Engineer: The target is a thioredoxin domain-containing protein from Gluconobacter: MSSGLLSRRSVVFGTVGLAVAVGYGASKLAGTGVRRGMPIDRLMPGKAVSGPVGFGLSGPGGVRYALASRRGVPFLLHVWATWCPPCRHELPGLAAFMKTWGPDCPVVPVAVSSGSPEEIHAFLERNEVAGLPVWAVAGEDLKAWCGNRALAIPVTFLIDGAGCIRATAAGSLDWAAPGAPAALRRVLAATSA

The starting design is a 63-residue minibinder: QKKLSPEEKREVLANPDKTAKTVEERAKVLQNLMREVDEEEEPELYNEIMAKYVKYGLIEEPQ

Predicted starting complex, target first:
Amino acid sequence: MSSGLLSRRSVVFGTVGLAVAVGYGASKLAGTGVRRGMPIDRLMPGKAVSGPVGFGLSGPGGVRYALASRRGVPFLLHVWATWCPPCRHELPGLAAFMKTWGPDCPVVPVAVSSGSPEEIHAFLERNEVAGLPVWAVAGEDLKAWCGNRALAIPVTFLIDGAGCIRATAAGSLDWAAPGAPAALRRVLAATSA
Amino acid sequence: QKKLSPEEKREVLANPDKTAKTVEERAKVLQNLMREVDEEEEPELYNEIMAKYVKYGLIEEPQ
Repeated sequence: MSSGLLSRRSVVFGTVGLAVAVGYGASKLAGTGVRRGMPIDRLMPGKAVSGPVGFGLSGPGGVRYALASRRGVPFLLHVWATWCPPCRHELPGLAAFMKTWGPDCPVVPVAVSSGSPEEIHAFLERNEVAGLPVWAVAGEDLKAWCGNRALAIPVTFLIDGAGCIRATAAGSLDWAAPGAPAALRRVLAATSA
Repeated sequence: QKKLSPEEKREVLANPDKTAKTVEERAKVLQNLMREVDEEEEPELYNEIMAKYVKYGLIEEPQ
């Protein structure tokens, strides 16, 4: 199999080339071809179904980020955790998508119940996931925002300019699909209309 | 920590809700087990662990 497929597309190498990449646990973790996520256009907006998101995020070094600061700007809130196998399988594709999009990428990944931002950062380094921003959310803040229902992950919410959920994709998304950036642009344009 | 036999892994898996009451505790038990499992070599055990993730509402049911 061509070494130029998914393994060459990644900026981080834990494995190399040709069929030798198959059968390694790392290649399984690096976004195996066994199962792809849902298409991004699953997130085409519908009716607003939440109160406005406003909880804060914690980053390394005591950095704080208030999601309320994104009012006026639609985005994706992507909830994952270090202990979640399907989340971990998704991370390399998501990181590559964000790198290709650039610094204004509208995806905000947040880790829930995964320890401190420093622990999350160390996890990403051990698993050779480069370029994913490190944000932690308190589980009780997330749960309160979701109406205190249990929330299975990974899950992605389309958040409109008022801060409300307009679509939910439960499960992994196919960030590596060739049309994924265009699909997200369509989703965001429809959310801003 | 210690390498567990497949049977020992199943014993731990059978009883996580007796000692693990929070989402974080349950996730940690399952994560520790999954760290020692190779999906290709132990597919049945892998699927059993994944079923617990789903049962506890930690991940979405696979398609």

Where do they meet?

Analyst: Around target W83, which binder A27, Q31, Y53 and L58 all touch. Binder M50 and I59 lie against target C84 to P86, and binder L58 makes a backbone hydrogen bond with target I153. All structures and binding effects here are computed and would need confirming by experiment.

Engineer: Binder V23, in helix 2, only grazes target W83. Would V23Y be preferred over the start?

Analyst: Yes, it is predicted to bind better and becomes the current lead. The tyrosine rests against target W83 and A150 and hydrogen-bonds to the backbone of L151, with a shift in pose. Its ring probably spans a gap that valine cannot, bringing a hydroxyl within reach of that backbone.

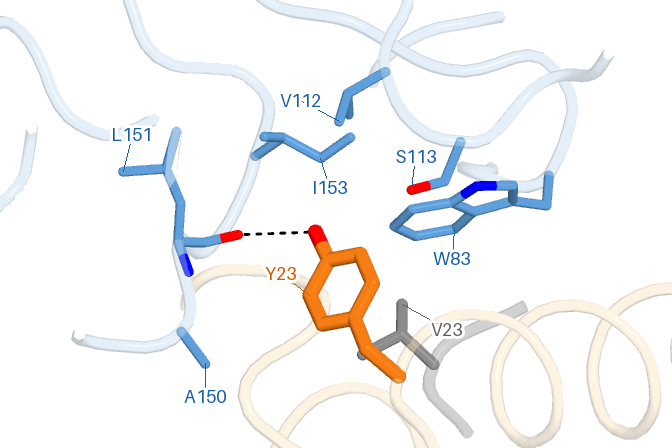
V23Y is shown with the old side chain gray, the new one orange and target residues, including W83, A150 and L151, blue. In every panel, a dashed line is a polar contact in that particular model; some don't hold up in repeat predictions, and the text doesn't count them.

Engineer: Binder E24 in helix 2 hydrogen-bonds to target S113, and binder loop residue I59 touches target P86. How do you rate E24I with I59L?

Analyst: Very harmful, by the prediction, so the lead stays. No reliable pose emerges. Isoleucine cannot make glutamate's side-chain hydrogen bond, and leucine's different branching may fit poorly against the proline, but either change could be responsible.

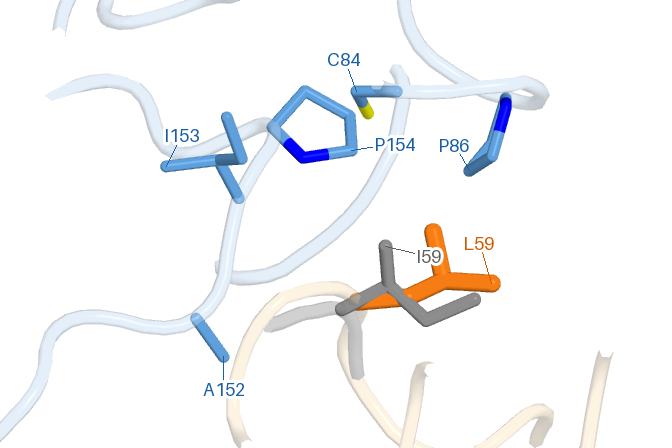
I59L is laid onto the earlier pose beside target C84, P86 and I153.

Engineer: Binder Q31 in helix 2 touches target W83 and hydrogen-bonds to the T82 backbone, while binder loop residue E61 has no stable contact. Would I regret ordering Q31W with E61P?

Analyst: No, predicted binding improves, and both carry forward. Binder W31 lies against target W83 and R88. The pose moves: binder Y23 and E24 reach target K143, the latter through a salt bridge, and binder M34 meets target P85, though E24 loses its packing against target S113. The broad indole plausibly suits its neighbours, but its effect is not separated from the proline's.

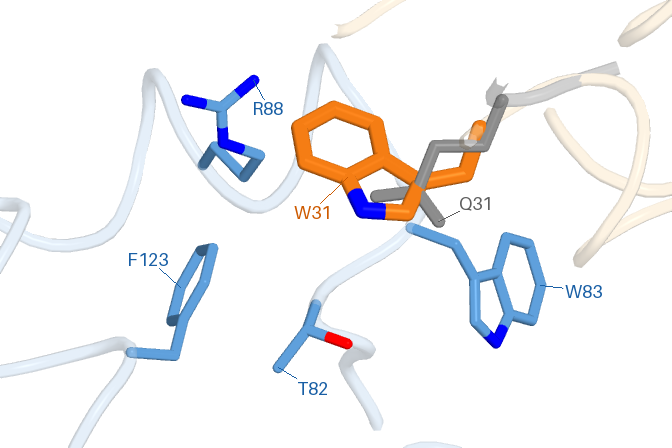
Q31W is shown with target T82, W83 and R88.

Engineer: Binder E36 in helix 2 makes no lasting contact, and E60 in the binder's loop touches target A152 and A170. Does E36Q with E60P weaken or strengthen the association?

Analyst: It strengthens it in the model, making this the current lead. Binder Q36 stays unengaged, while P60 sits against target A152 and I153 and its backbone hydrogen-bonds to target Y24. In the adjusted pose, binder M50 and I59 also meet target Y24 and binder P62 meets target G23, while binder Y23 leaves target K143. Proline may steady the loop, though either change could contribute.

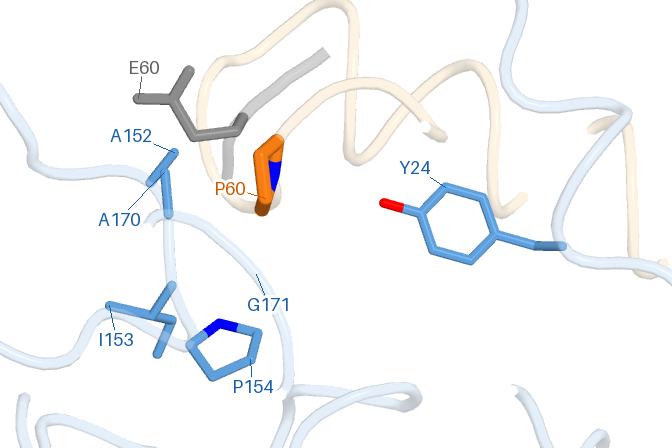
E60P is shown with target Y24, A152, I153 and A170.

Engineer: Binder W31 lies against target W83 and R88. Would W31I be preferred over the current lead?

Analyst: No, the lead is predicted to bind far better, and the variant has no dependable pose. Isoleucine branches close to the backbone and may lack the reach or shape that suits this spot.

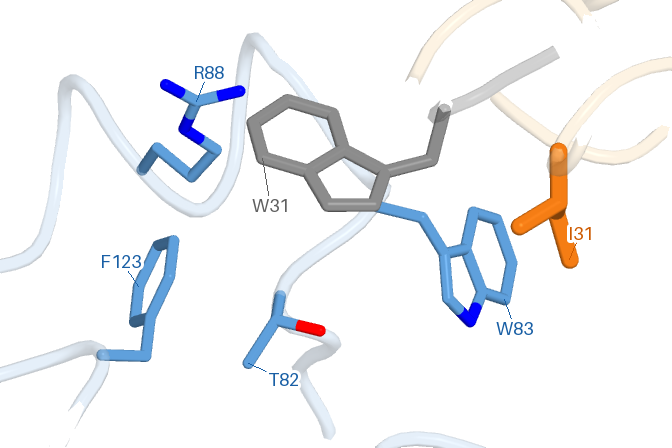
W31I is shown beside target T82, W83 and R88.

Engineer: Binder Y23 engages target W83, A150 and L151, and binder P60 engages target Y24, A152 and I153. How would you rate reverting both, Y23V with P60E?

Analyst: Most likely harmful: computed binding falls, so neither is kept. Binder V23 holds no stable contact, and E60 returns to target A152 and A170. Losing the tyrosine's packing and hydrogen bond is a plausible cause, but this pair cannot apportion the loss.

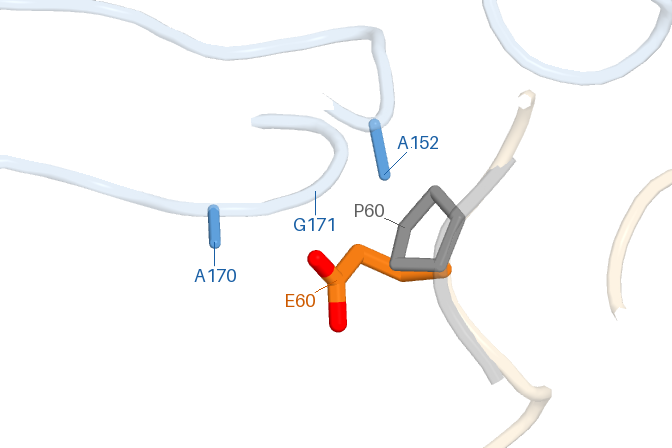
P60E is shown near target A152, A170 and G171, with the old binder laid onto the new pose.

Engineer: Binder M34 in helix 2 touches target P85. Is M34V something I'd regret ordering?

Analyst: Not really; expected binding is about the same, and the lead stays. Valine still touches target P85, so a smaller hydrophobic group seems sufficient. The pose shifts and binder M50, I59 and P60 lose target Y24, suggesting those contacts count for little.

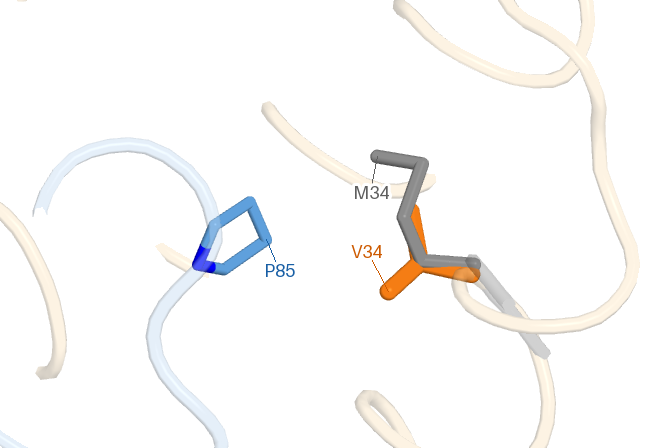
M34V is shown against target P85.

Engineer: Take binder Y23 again, with its contacts to target W83, A150 and L151. Does Y23V alone weaken or strengthen the association?

Analyst: It weakens it in the prediction, so tyrosine stays. Valine makes no lasting contact, and the shifted binder also loses contacts with target Y24. This isolates the tyrosine's value and shows that the double reversion could have suffered without any harm from P60E.

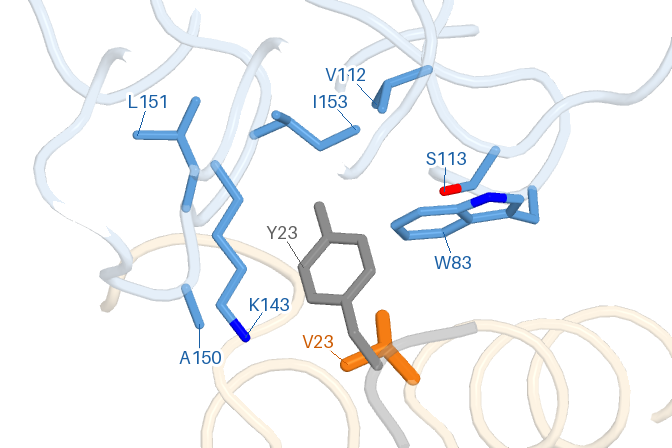
Y23V is shown with target W83, A150 and L151.

Engineer: Binder A27 in helix 2 sits against target W83, and binder loop residue P62 touches target G23 and Y24. Would A27I with P62Y be preferred?

Analyst: No, the current lead is modelled to bind far better. Binder I27 still touches target W83, but Y62 finds no stable partner. The pose changes, taking binder Y23 off target W83 and A150, and binder M50 off target Y24. Extra bulk at 27 may push the helix away, though the loop change could also matter.

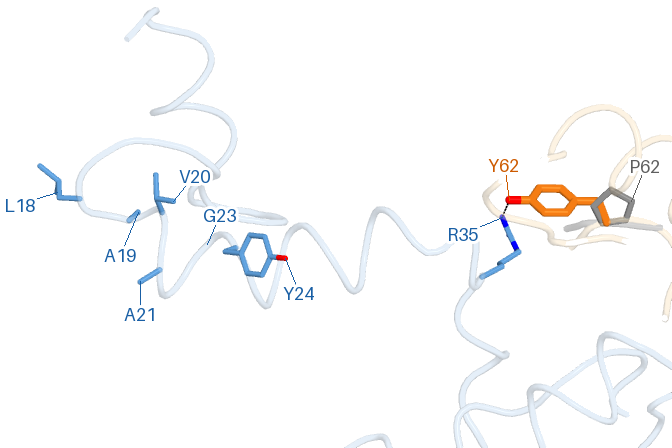
P62Y is shown near target G23, Y24 and R35.

Engineer: Binder A51 in helix 3 has no consistent target contact. How do you rate A51L?

Analyst: Strongly harmful to predicted binding, so it is dropped. The model finds no convincing pose, and the contacts don't explain why. Leucine might crowd its surroundings.

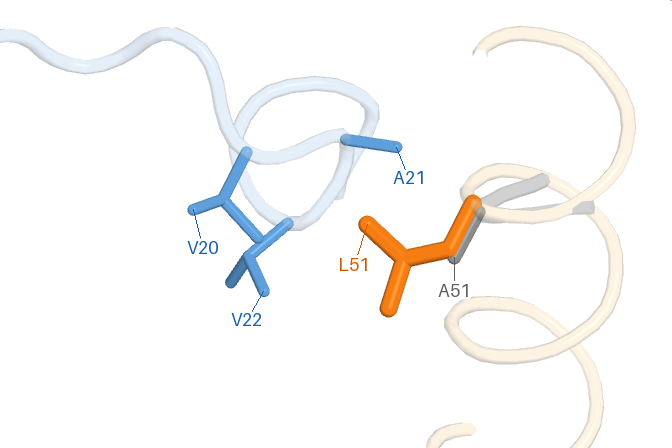
A51L is laid onto the earlier pose near target V20, A21 and V22.

Engineer: Binder N32 in helix 2 has no stable contact, and N47 in helix 3 only brushes target A21, Y24 and G25. Would I regret N32Y with N47D?

Analyst: Not really; computed binding is essentially unchanged, and the lead stays. Neither new side chain holds onto the target, which probably explains the tolerance. As the pose shifts, binder Y23 gains packing against target L151, and contacts with target Y24 drop away.

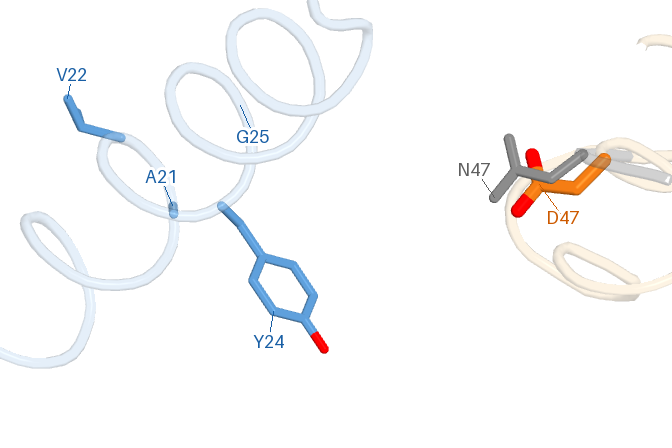
N47D is shown near target A21, Y24 and G25.

Engineer: Binder W31 touches target W83 and R88, while binder loop residue E39 touches target A26 and hydrogen-bonds to its backbone. Does W31E with E39Q weaken or strengthen the association?

Analyst: Neither, by the prediction, so the lead is retained. Binder E31 keeps only target W83, binder Q39 skims target G25 and A26, and binder M34 loses target P85. An aromatic ring at 31 thus seems dispensable, at least in this pair. Glutamate, like glutamine and tryptophan, extends outward without isoleucine's early branch, which may be what matters.

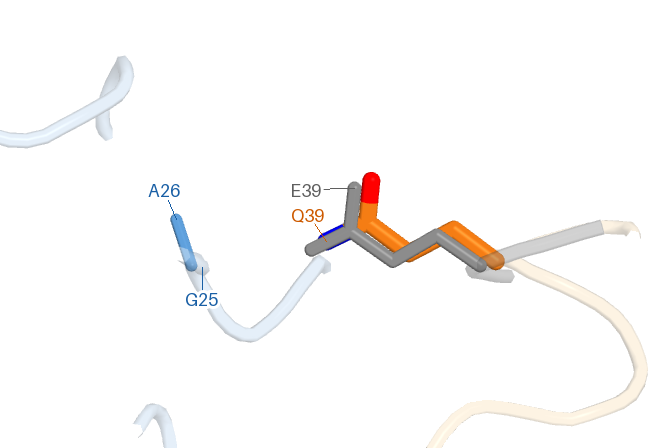
E39Q is shown by target G25 and A26, with the old binder laid onto the new pose.

Engineer: Binder loop residue G57 shares a backbone hydrogen bond with target A152. Would G57W be preferred over the current lead?

Analyst: No, predicted binding is far worse, with no trustworthy pose. The close approach of the backbones probably leaves no room for an indole, or the turn may need angles that favor glycine.

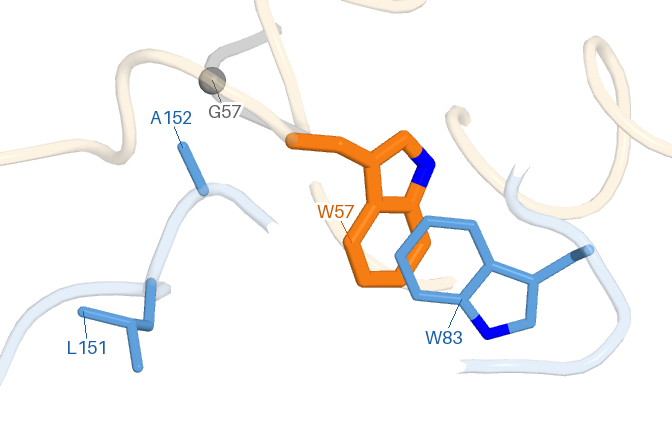
G57W is laid onto the earlier pose beside target W83, L151 and A152.

Engineer: Back to binder A27, against target W83. How do you rate A27L alone?

Analyst: Very harmful, the model suggests, so alanine stays. No pose is well supported. As with the design containing isoleucine here, the likely trouble is too much bulk where the helix passes close to target W83.

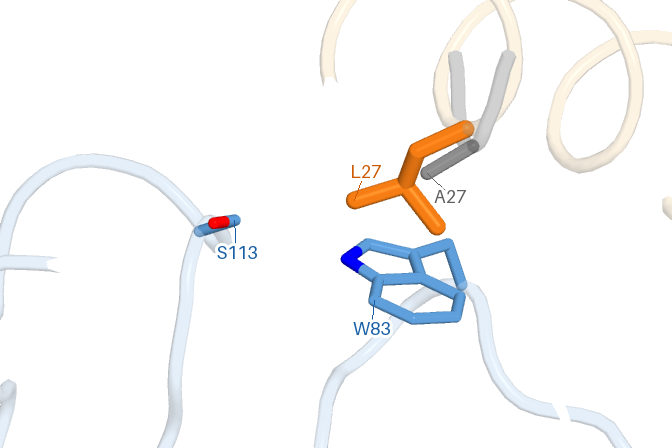
A27L is laid onto the earlier pose beside target W83 and S113.

Engineer: Binder P16 in helix 1 makes no lasting contact with the target. Would I regret ordering P16M?

Analyst: No, it improves predicted binding and becomes the current lead. Methionine has no stable contact either. Elsewhere, binder Y23 gains packing against target L151, and binder P60 loses its hydrogen bond to target Y24. Direct contacts don't explain the gain, though replacing proline may help the helix form.

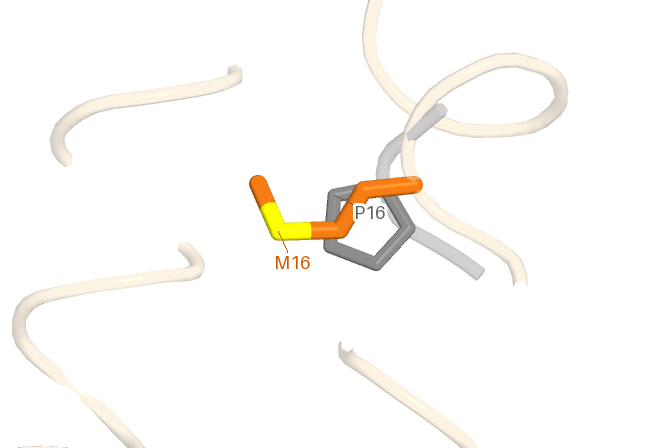
P16M is shown with the old binder laid onto the new pose and no target residue close enough to draw.

Engineer: Binder Y23 now touches target W83, K143, A150 and L151, hydrogen-bonding to the last, and binder E39 forms a salt bridge with target R35. Does Y23W with E39Y weaken or strengthen the association?

Analyst: It greatly weakens it in the prediction, so neither is kept. Binder W23 retains target W83 and the hydrogen bond but trades its other packing for target V112. Binder Y39 gives up the salt bridge and touches target G25. In the altered pose, binder P60 regains its bond to target Y24, but binder G57 loses its bond to target A152. The larger ring may displace that loop, though the lost charge could also contribute.

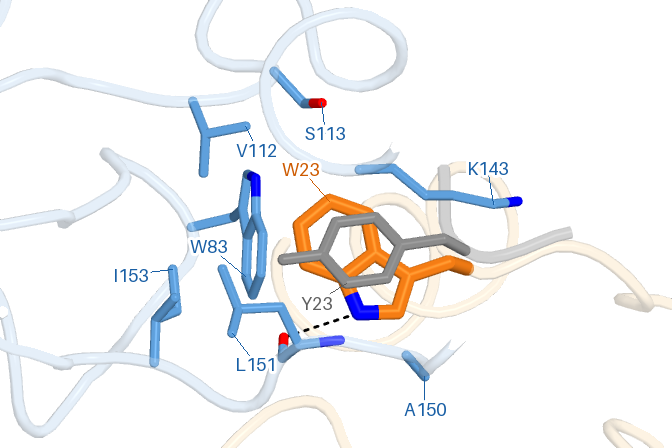
Y23W is shown with target W83, V112, A150 and L151.

Engineer: Binder E24 hydrogen-bonds to target S113 and forms a salt bridge with target K143. Would E24P be preferred?

Analyst: No, the lead is expected to bind far better, and the variant cannot be placed reliably. Proline can make neither side-chain interaction and may also distort helix 2.

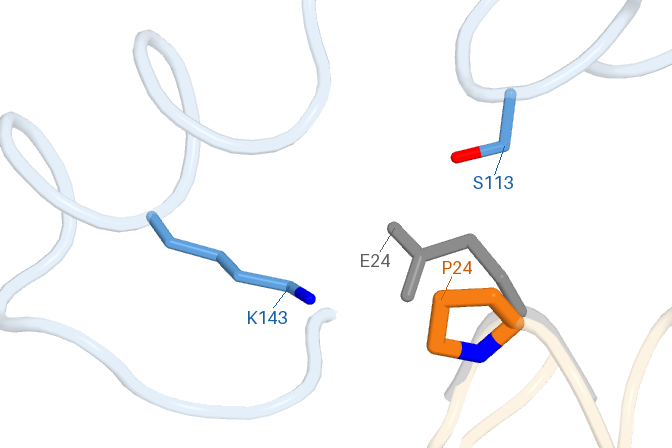
E24P is laid onto the earlier pose beside target S113 and K143.

Engineer: Which design ranks highest overall?

Analyst: The one carrying P16M, V23Y, Q31W, E36Q, E60P and E61P. It is predicted to bind far better than the start, with a confidently modelled interface.

Its sequence is: QKKLSPEEKREVLANMDKTAKTYEERAKVLWNLMRQVDEEEEPELYNEIMAKYVKYGLIPPPQ

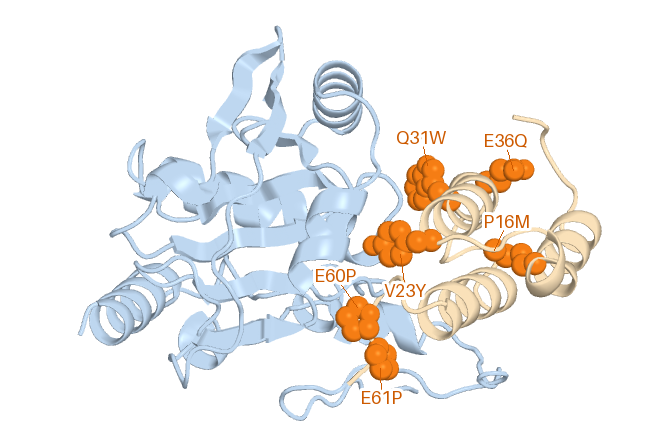
The whole final complex is shown with the target pale blue, the binder pale orange and side chains that differ from the start as orange spheres.

Engineer: What does this target want from a binder?

Analyst: The predictions favor a close fit around target W83. On the binder, that means tyrosine at 23 to pack and reach the target's L151 backbone, a small alanine at 27, and a side chain with reach at 31, such as tryptophan, rather than isoleucine. They also favor binder E24 facing target S113 and K143, and binder G57 and L58 pairing backbones with target A152 and I153.

Binder M34, M50, Y53 and I59 cover target P85 and P86 with hydrophobic surface, and valine is tolerated at 34. Methionine is favored over proline at binder 16, while the prolines at 60 and 61 gain support only alongside other changes. The predictions argue against removing the glutamate at binder 24 or adding bulk at 27, 51 or 57, and suggest caution with tryptophan at 23.